Client: Which surface of the target does this minibinder cover? The target is a transcription elongation factor regulatory protein from Pseudomonadota.

Target sequence: MSVAFTKEESAETASETLLPDRPISSHPNLVTEAGLKALEAQLQQAREGYSAASTIEDVNERRRQAAGPMRDLRYFAERVRTAQLMPDPTSDETVAFGSTVTFSRDDGRVQTYRIVGEDEADPKLGSISYVSPVARVLMGKTIGDVVSVGDHELEIVAIS

Starting binder: GRKLSKEEKEEVRKAIEEFKEKIEKVSKMTDEEAYKAGMEFIDIMEKYLGEELGDYLRSILKLFERLKLPIKMALEEILQTAKEALEKQ

Computed backbone of the complex, before any changes:
Amino acid sequence: MSVAFTKEESAETASETLLPDRPISSHPNLVTEAGLKALEAQLQQAREGYSAASTIEDVNERRRQAAGPMRDLRYFAERVRTAQLMPDPTSDETVAFGSTVTFSRDDGRVQTYRIVGEDEADPKLGSISYVSPVARVLMGKTIGDVVSVGDHELEIVAIS
Amino acid sequence: GRKLSKEEKEEVRKAIEEFKEKIEKVSKMTDEEAYKAGMEFIDIMEKYLGEELGDYLRSILKLFERLKLPIKMALEEILQTAKEALEKQ
Repeated sequence: MSVAFTKEESAETASETLLPDRPISSHPNLVTEAGLKALEAQLQQAREGYSAASTIEDVNERRRQAAGPMRDLRYFAERVRTAQLMPDPTSDETVAFGSTVTFSRDDGRVQTYRIVGEDEADPKLGSISYVSPVARVLMGKTIGDVVSVGDHELEIVAIS
Repeated sequence: GRKLSKEEKEEVRKAIEEFKEKIEKVSKMTDEEAYKAGMEFIDIMEKYLGEELGDYLRSILKLFERLKLPIKMALEEILQTAKEALEKQ
């Protein structure tokens, strides 16, 4: 359900006041408790941003300032609506959504990631999306299992 | 989308002006009345300016209703978007 009138065919002025929708992932929207709270906070920020922009008297400036908040409202409202809150994993023996997994690589490096939803994931901060290639091969595995990602092998050494 | 005739453009312009006047008086309307007025306007815009615009405008109105944001804000957004769509004709 795309907004066809917002395609690049629009006039320059129209493109400045309307932003294309952020794509919505087709994967199930699994979230941790923290992930859900972050989505709700992003939605609230978009609501506040849109409301603030709506007070601007000049219609061209109002439309320019509202464009980002409207795009975010539409994205985060849908993500909150479709969010499926997952329980914290109860086992330290099997990798599941929300697990923190430590694995050794075949070059000796050790990495630790928490498996989370798409919006919460930030590899620089130690989390990866449950749909990422690494998360997919780790899901359901146990300590000591060896899995392959590309031309590398990973051995699971800890799950929490 | 198809080009509108001169008569069709005038019909759209008239509908936009009438909707603008309703929005100026929206403080005297219930949320239900304002929602209905918005949907009726969207039906007219869809008739002349296309199904994709109609779907987009409805999504805005339904979004604001679901989030309990002021319906008046949604109507103003719908009005300005319709005006921009007409200008592209």

Consultant: A mostly helical face, where the target's Leu43, Tyr50, Met70 and Leu73 lie among Arg47, Arg63, Arg74 and Arg81. The binder meets it with helices 3 and 4 and the loop between them. All structures and binding effects here are computed, and none is measured.

Client: With that design as the baseline, what does the binder's arginine 66 to lysine do?

Consultant: The mutant ranks far lower. Arg66, on helix 3, rests against the target's Arg81 despite their shared charge, and with lysine the complex cannot be modelled reliably. Lysine keeps the charge, so arginine's flat, stackable tip may be what matters.

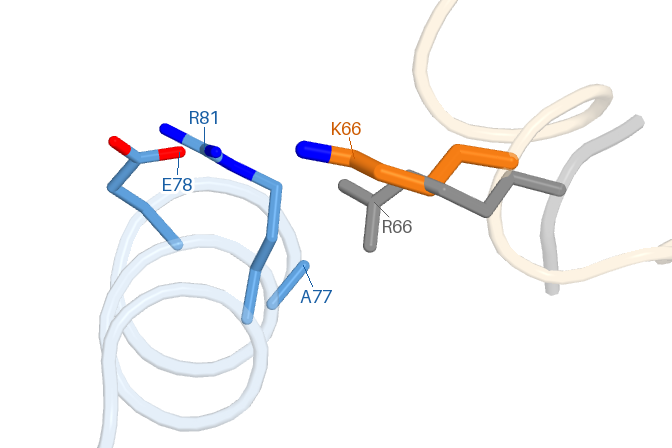
Arginine 66 to lysine beside the target's Ala77, Glu78 and Arg81, with the old side chain gray, the new one orange and target residues blue. Here and below, any dashes link polar atoms that lie close in one sampled model; only those that persist from model to model count as bonds in the text.

Client: And tyrosine 56 to valine?

Consultant: The predicted effect is strongly negative. This helix 3 tyrosine lies against the target's Arg74, and the mutant has no dependable placement. Valine probably lacks the reach and broad face of the ring.

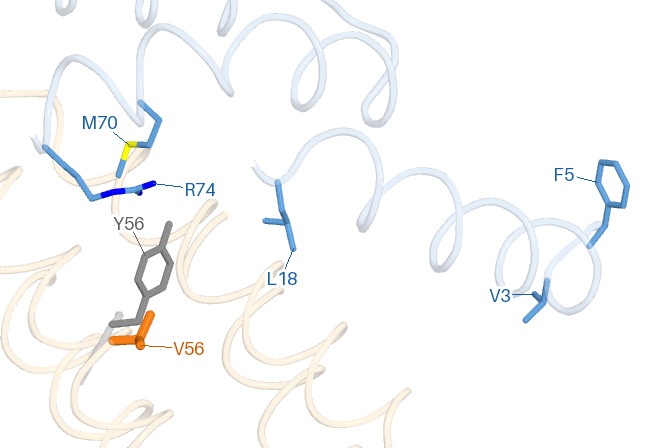
Tyrosine 56 to valine near the target's Val3, Phe5, Leu18, Met70 and Arg74.

Client: What about glutamate 52 to aspartate, isoleucine 60 to phenylalanine and leucine 69 to phenylalanine together?

Consultant: They rank far lower. In the baseline, Glu52 has no lasting contact, Ile60 grazes the target's Arg74, and Leu69, in the loop, leans on its Arg47. The mutant's docking is uncertain. Two new rings might crowd the interface, but no single edit can be blamed.

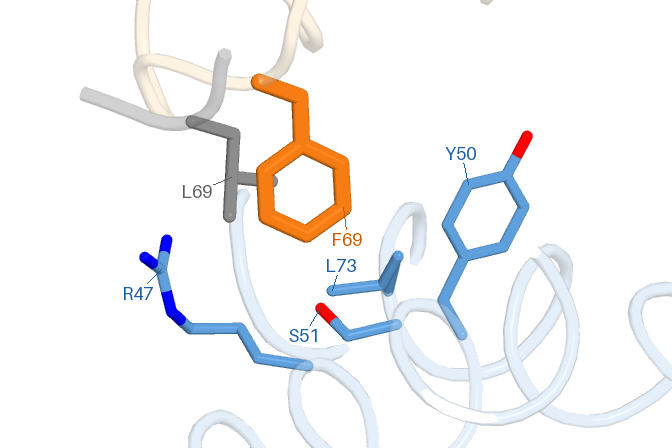
Leucine 69 to phenylalanine with the target's Arg47, Tyr50, Ser51 and Leu73.

Client: Phenylalanine 64 to lysine?

Consultant: Its predicted effect is heavily negative. Phe64, on helix 3, nestles against the target's Tyr50 and Met70, while lysine yields no trustworthy complex. A charge is probably costly on that oily patch.

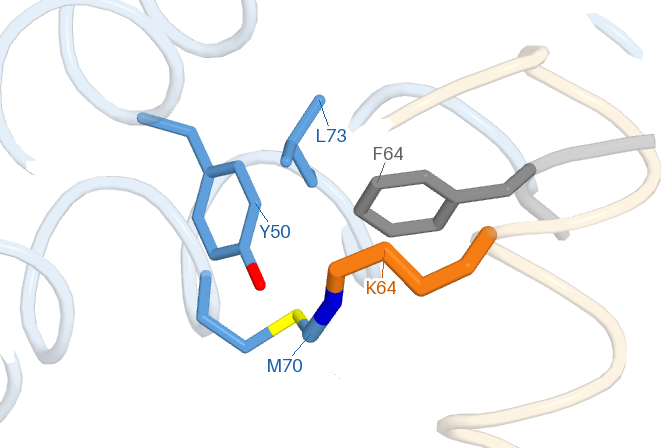
Phenylalanine 64 to lysine with the target's Tyr50, Met70 and Leu73.

Client: How does leucine 67 to aspartate fare?

Consultant: It ranks far below the baseline. Leu67, late in helix 3, touches the target's Leu43 and Ala77 and has a backbone hydrogen bond with its Arg47. The mutant cannot be placed with confidence. Even with arginine nearby, a short, charged side chain seems a poor cover for those nonpolar residues.

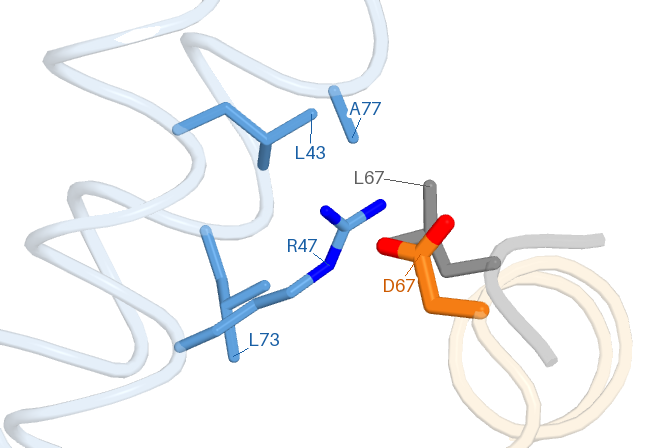
Leucine 67 to aspartate with the target's Leu43, Arg47, Leu73 and Ala77.

Client: Suppose we combine glutamate 52 to valine, leucine 63 to methionine and glutamine 80 to leucine.

Consultant: The predicted effect is sharply negative. Val52 stays out of contact, Met63 keeps leucine's contacts with the target's Leu73 and Arg74 and adds Ala77, and Leu80, like glutamine, meets its Val59 and Arg63. But the binder shifts: its Tyr56 reaches the target's Leu18, while its Glu77 loses a hydrogen bond to Tyr50 and contact with Met70. Those losses may outweigh the gains.

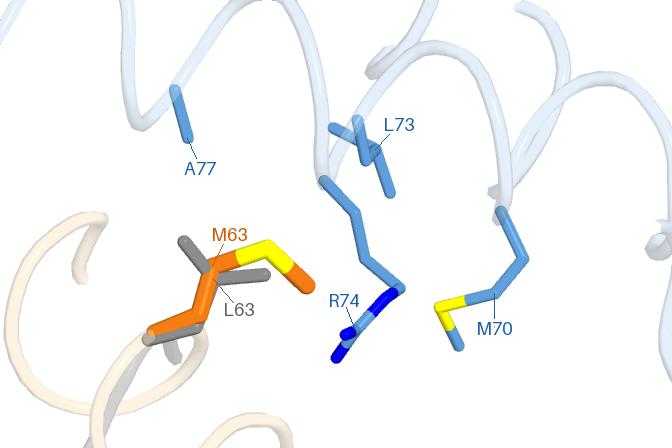
Leucine 63 to methionine with the target's Met70, Leu73, Arg74 and Ala77.

Client: Phenylalanine 64 to tyrosine?

Consultant: This mutant ranks far lower, with no reliable bound arrangement. Only a hydroxyl is added to the ring facing the target's Tyr50 and Met70. Together with the lysine result, that suggests little tolerance for polar groups here.

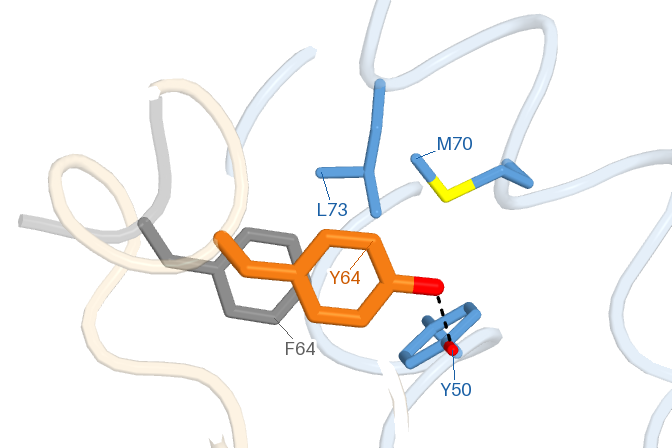
Phenylalanine 64 to tyrosine with the target's Tyr50, Met70 and Leu73.

Client: Glutamate 87 to alanine?

Consultant: That ranks higher and becomes the baseline. Neither side chain at this helix 4 position holds a contact with the target, so the interface offers no explanation. Alanine's preference for helices might contribute.

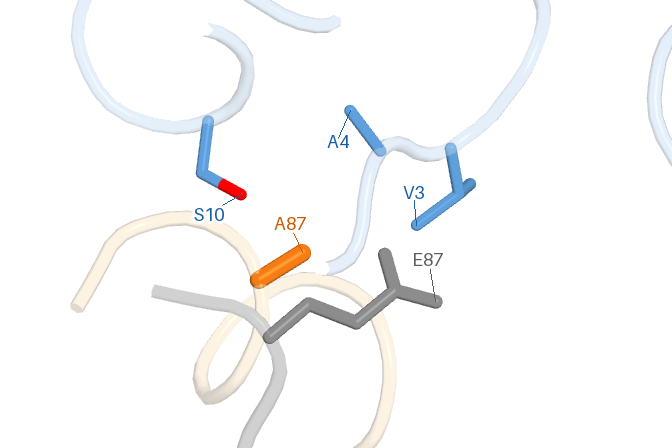
Glutamate 87 to alanine with the target's Val3, Ala4 and Ser10.

Client: Leucine 67 to glutamine?

Consultant: The predicted effect is positive, and the edit is carried forward. Glutamine keeps the contacts with the target's Leu43 and Ala77 and the backbone hydrogen bond with Arg47. The binder's Ile60 gains contact with the target's Met70, while its Arg66 and Leu69 ease away from Arg81 and Arg47, respectively. Longer than aspartate and uncharged, glutamine may cover the nonpolar residues while offering a tip suited to the polar surroundings.

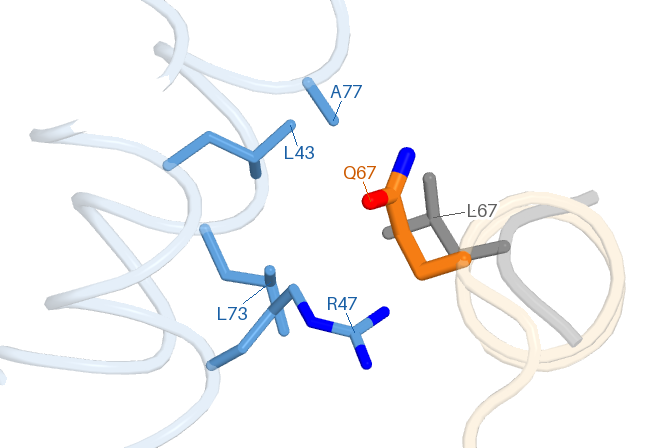
Leucine 67 to glutamine with the target's Leu43, Arg47, Leu73 and Ala77.

Client: What happens with glutamate 77 to histidine?

Consultant: It ranks lower. Glu77, on helix 4, touches the target's Tyr50 and Met70, hydrogen-bonds to Tyr50 and forms a salt bridge with Arg63. Histidine keeps Met70 but loses Tyr50 and makes only a hydrogen bond with Arg63. The binder's Leu69 gains contact with the target's Arg47 and Leu73, apparently too little compensation.

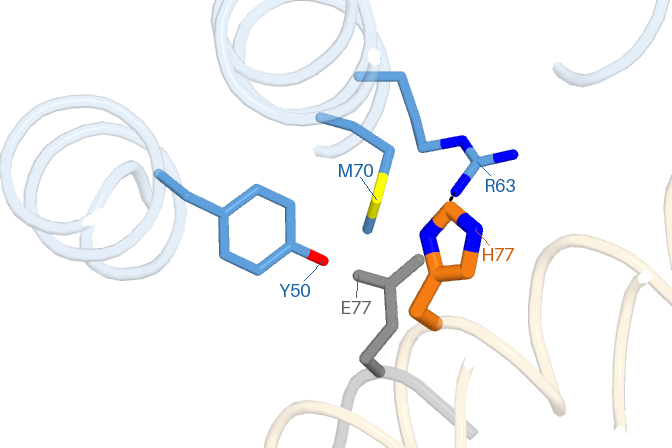
Glutamate 77 to histidine with the target's Tyr50, Arg63 and Met70.

Client: Aspartate 55 to asparagine?

Consultant: The predicted effect is large and negative, though neither residue at this helix 3 position steadily meets the target. Elsewhere, the binder's Ile60 loses contact with the target's Met70, Glu77 no longer rests against Tyr50, and Thr81 loses its hydrogen bond to Arg63. Removing a negative charge near an arginine-rich face might matter, but the link is unclear.

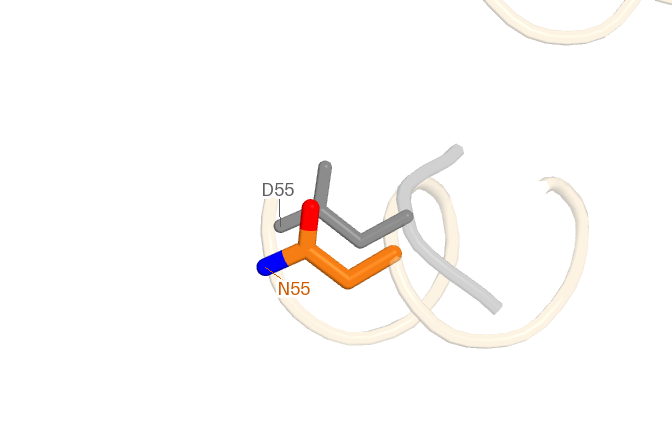
Aspartate 55 to asparagine, with no target residue close enough to draw.

Client: How about serine 59 to glutamate, glutamine 67 to aspartate and leucine 69 to glutamate?

Consultant: The trio ranks far lower. In the baseline, Ser59 hydrogen-bonds to the target's Arg74, Gln67 covers its Leu43 and Ala77, and Leu69 skims its Arg47, Ser51 and Leu73. The mutant has no credible placement. Aspartate 67 ranked far lower alone on an earlier baseline, making it a plausible cause.

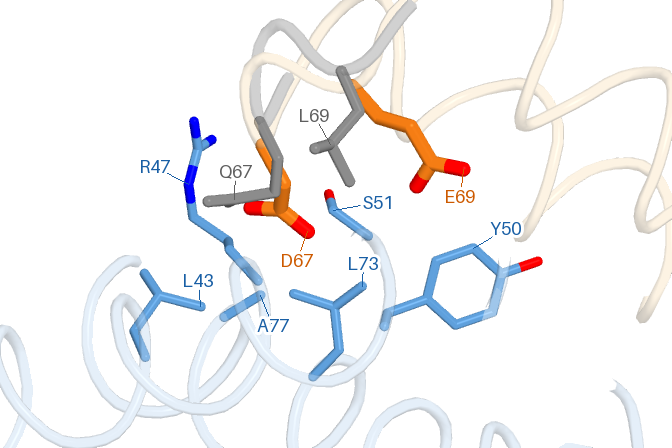
Glutamine 67 to aspartate and leucine 69 to glutamate, laid onto the earlier pose beside the target's Leu43, Arg47, Tyr50, Ser51, Leu73 and Ala77.

Client: Glutamine 80 to asparagine?

Consultant: A large negative effect is predicted. Both side chains touch the target's Arg63 from helix 4, but the binder's Thr81 loses its hydrogen bond to that arginine and its Met73 loses contact with the target's Ser51. The shorter side chain may change how the helix sits.

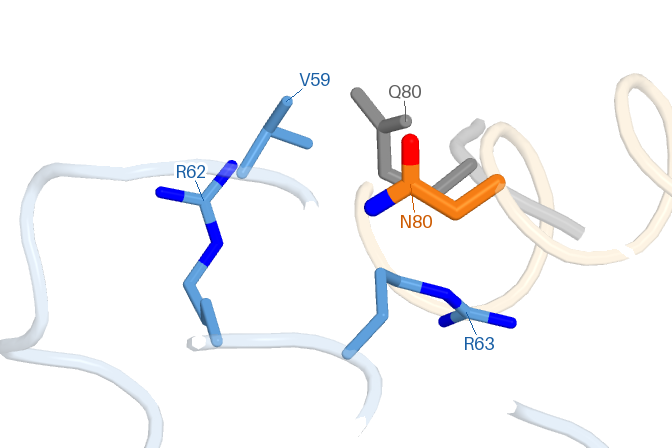
Glutamine 80 to asparagine with the target's Val59, Arg62 and Arg63.

Client: And phenylalanine 64 to glutamine, glutamate 77 to serine and lysine 88 to tyrosine?

Consultant: That mutant ranks much lower. It gives up both the ring against the target's Tyr50 and Met70 and the acid paired with its Arg63, whereas Lys88 only brushes the target's Phe5. No convincing complex emerges. The first two edits are the likelier causes, given earlier mutants at those positions.

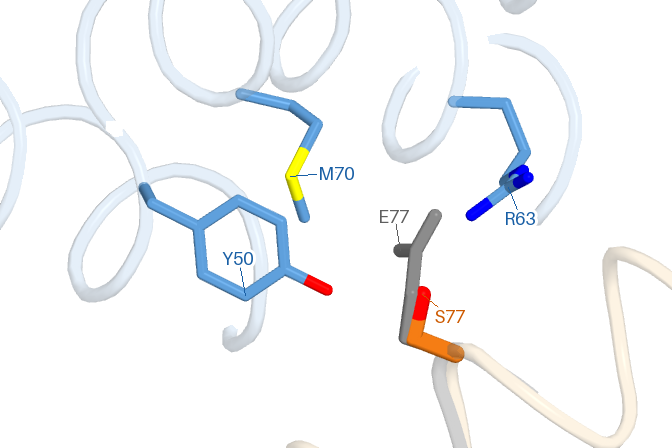
Glutamate 77 to serine, laid onto the earlier pose beside the target's Tyr50, Arg63 and Met70.

Client: Serine 59 to glutamate by itself?

Consultant: The predicted effect is about neutral, so the baseline stays. On helix 3, the hydrogen bond to the target's Arg74 becomes a salt bridge. The binder's Gln67 bonds to the target's Arg47 through its side chain instead of the backbone, and its Leu69 settles against that arginine. An exposed salt bridge may gain little once the cost of shedding water is paid.

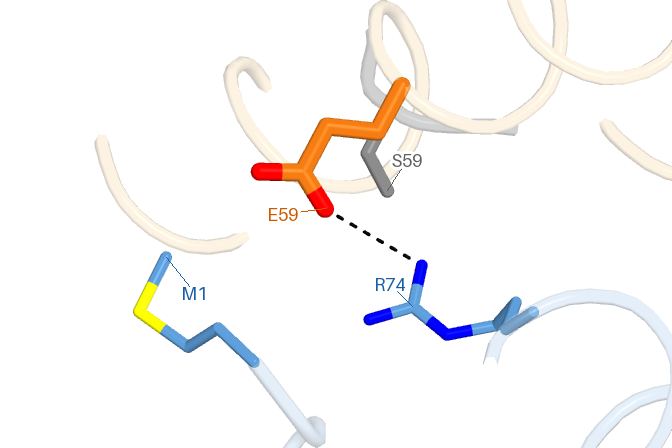
Serine 59 to glutamate with the target's Met1 and Arg74.

Client: Glutamate 46 to alanine, glutamine 67 to methionine and glutamate 77 to histidine?

Consultant: Together they rank far lower. Position 46, on helix 2, stays out of contact. Met67 retains only the target's Leu43, and His77 only its Met70. The binder's Ile60 gains contact with the target's Arg74, and its Met73 and Gln80 gain hydrogen bonds to Tyr50 and Arg63, respectively, but Thr81 loses its bond to Arg63. Histidine ranked lower alone, so it probably explains part of the drop.

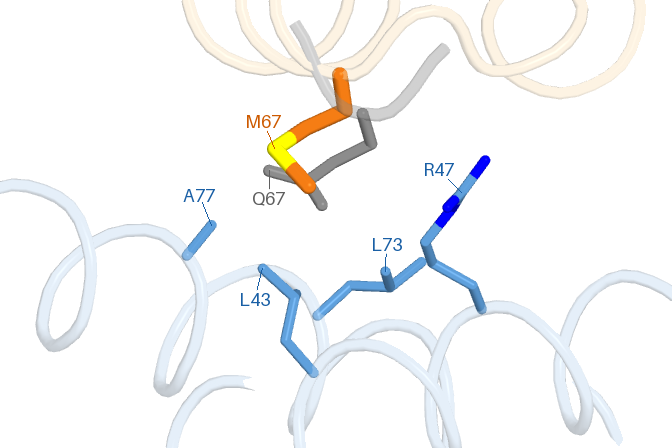
Glutamine 67 to methionine with the target's Leu43, Arg47, Leu73 and Ala77.

Client: Tyrosine 35 to phenylalanine, leucine 57 to phenylalanine and leucine 69 to methionine?

Consultant: The mutant ranks higher and becomes the baseline. Positions 35 and 57, on helices 2 and 3, have no lasting target contact before or after. Where Leu69 only skimmed the surface, Met69 lies against the target's Arg47, Tyr50 and Leu73, and the binder's Gln67 trades the backbone bond with Arg47 for a side-chain one. Flexible methionine may fit this patch better, but the phenylalanines could help within the binder, so the credit belongs to the set.

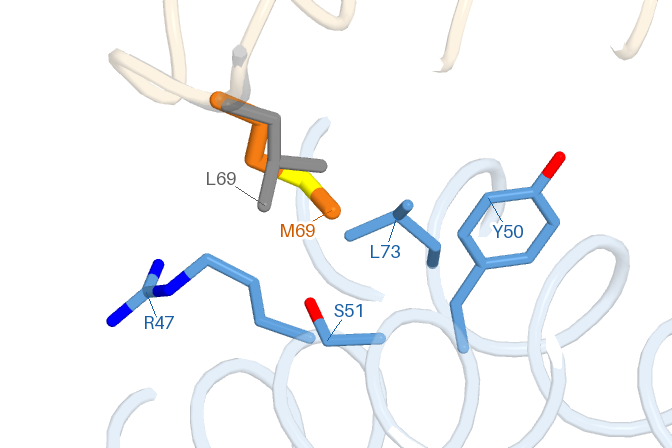
Leucine 69 to methionine with the target's Arg47, Tyr50, Ser51 and Leu73.

Client: Which design is best overall?

Consultant: That last one, which ranks far higher than the start and has a confidently predicted interface. It carries Phe35, Phe57, Gln67, Met69 and Ala87.

Final binder: GRKLSKEEKEEVRKAIEEFKEKIEKVSKMTDEEAFKAGMEFIDIMEKYLGEELGDYFRSILKLFERQKMPIKMALEEILQTAKEALAKQ

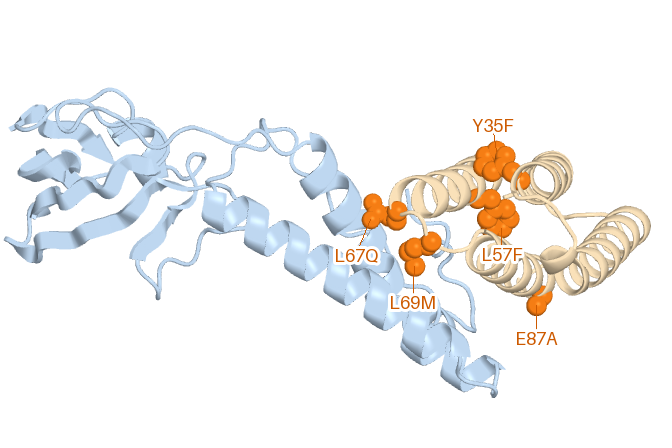
The final complex, with the target pale blue, the binder pale orange and side chains that differ from the start as orange spheres.

Client: So what does this target want from a binder?

Consultant: The predictions favor a nonpolar center: binder Phe64 against the target's Tyr50, Met70 and Leu73, flanked by binder Ile60, Leu63, Met69 and Met73, though those four are never edited alone.

Around it, they favor side chains that engage the target's arginines. That means the binder's Tyr56 ring and serine or glutamate 59 at Arg74, its Gln67 at Arg47, and its Arg66, rather than lysine, near Arg81. Binder Glu77 links the target's Tyr50 and Arg63, with binder Gln80, Thr81 and Glu84 also gathered around Arg63.

They disfavor polar groups at binder position 64, aspartate at 67, histidine at 77, and shortening 56 to valine or 80 to asparagine. They also favor keeping Asp55, even though it makes no direct contact.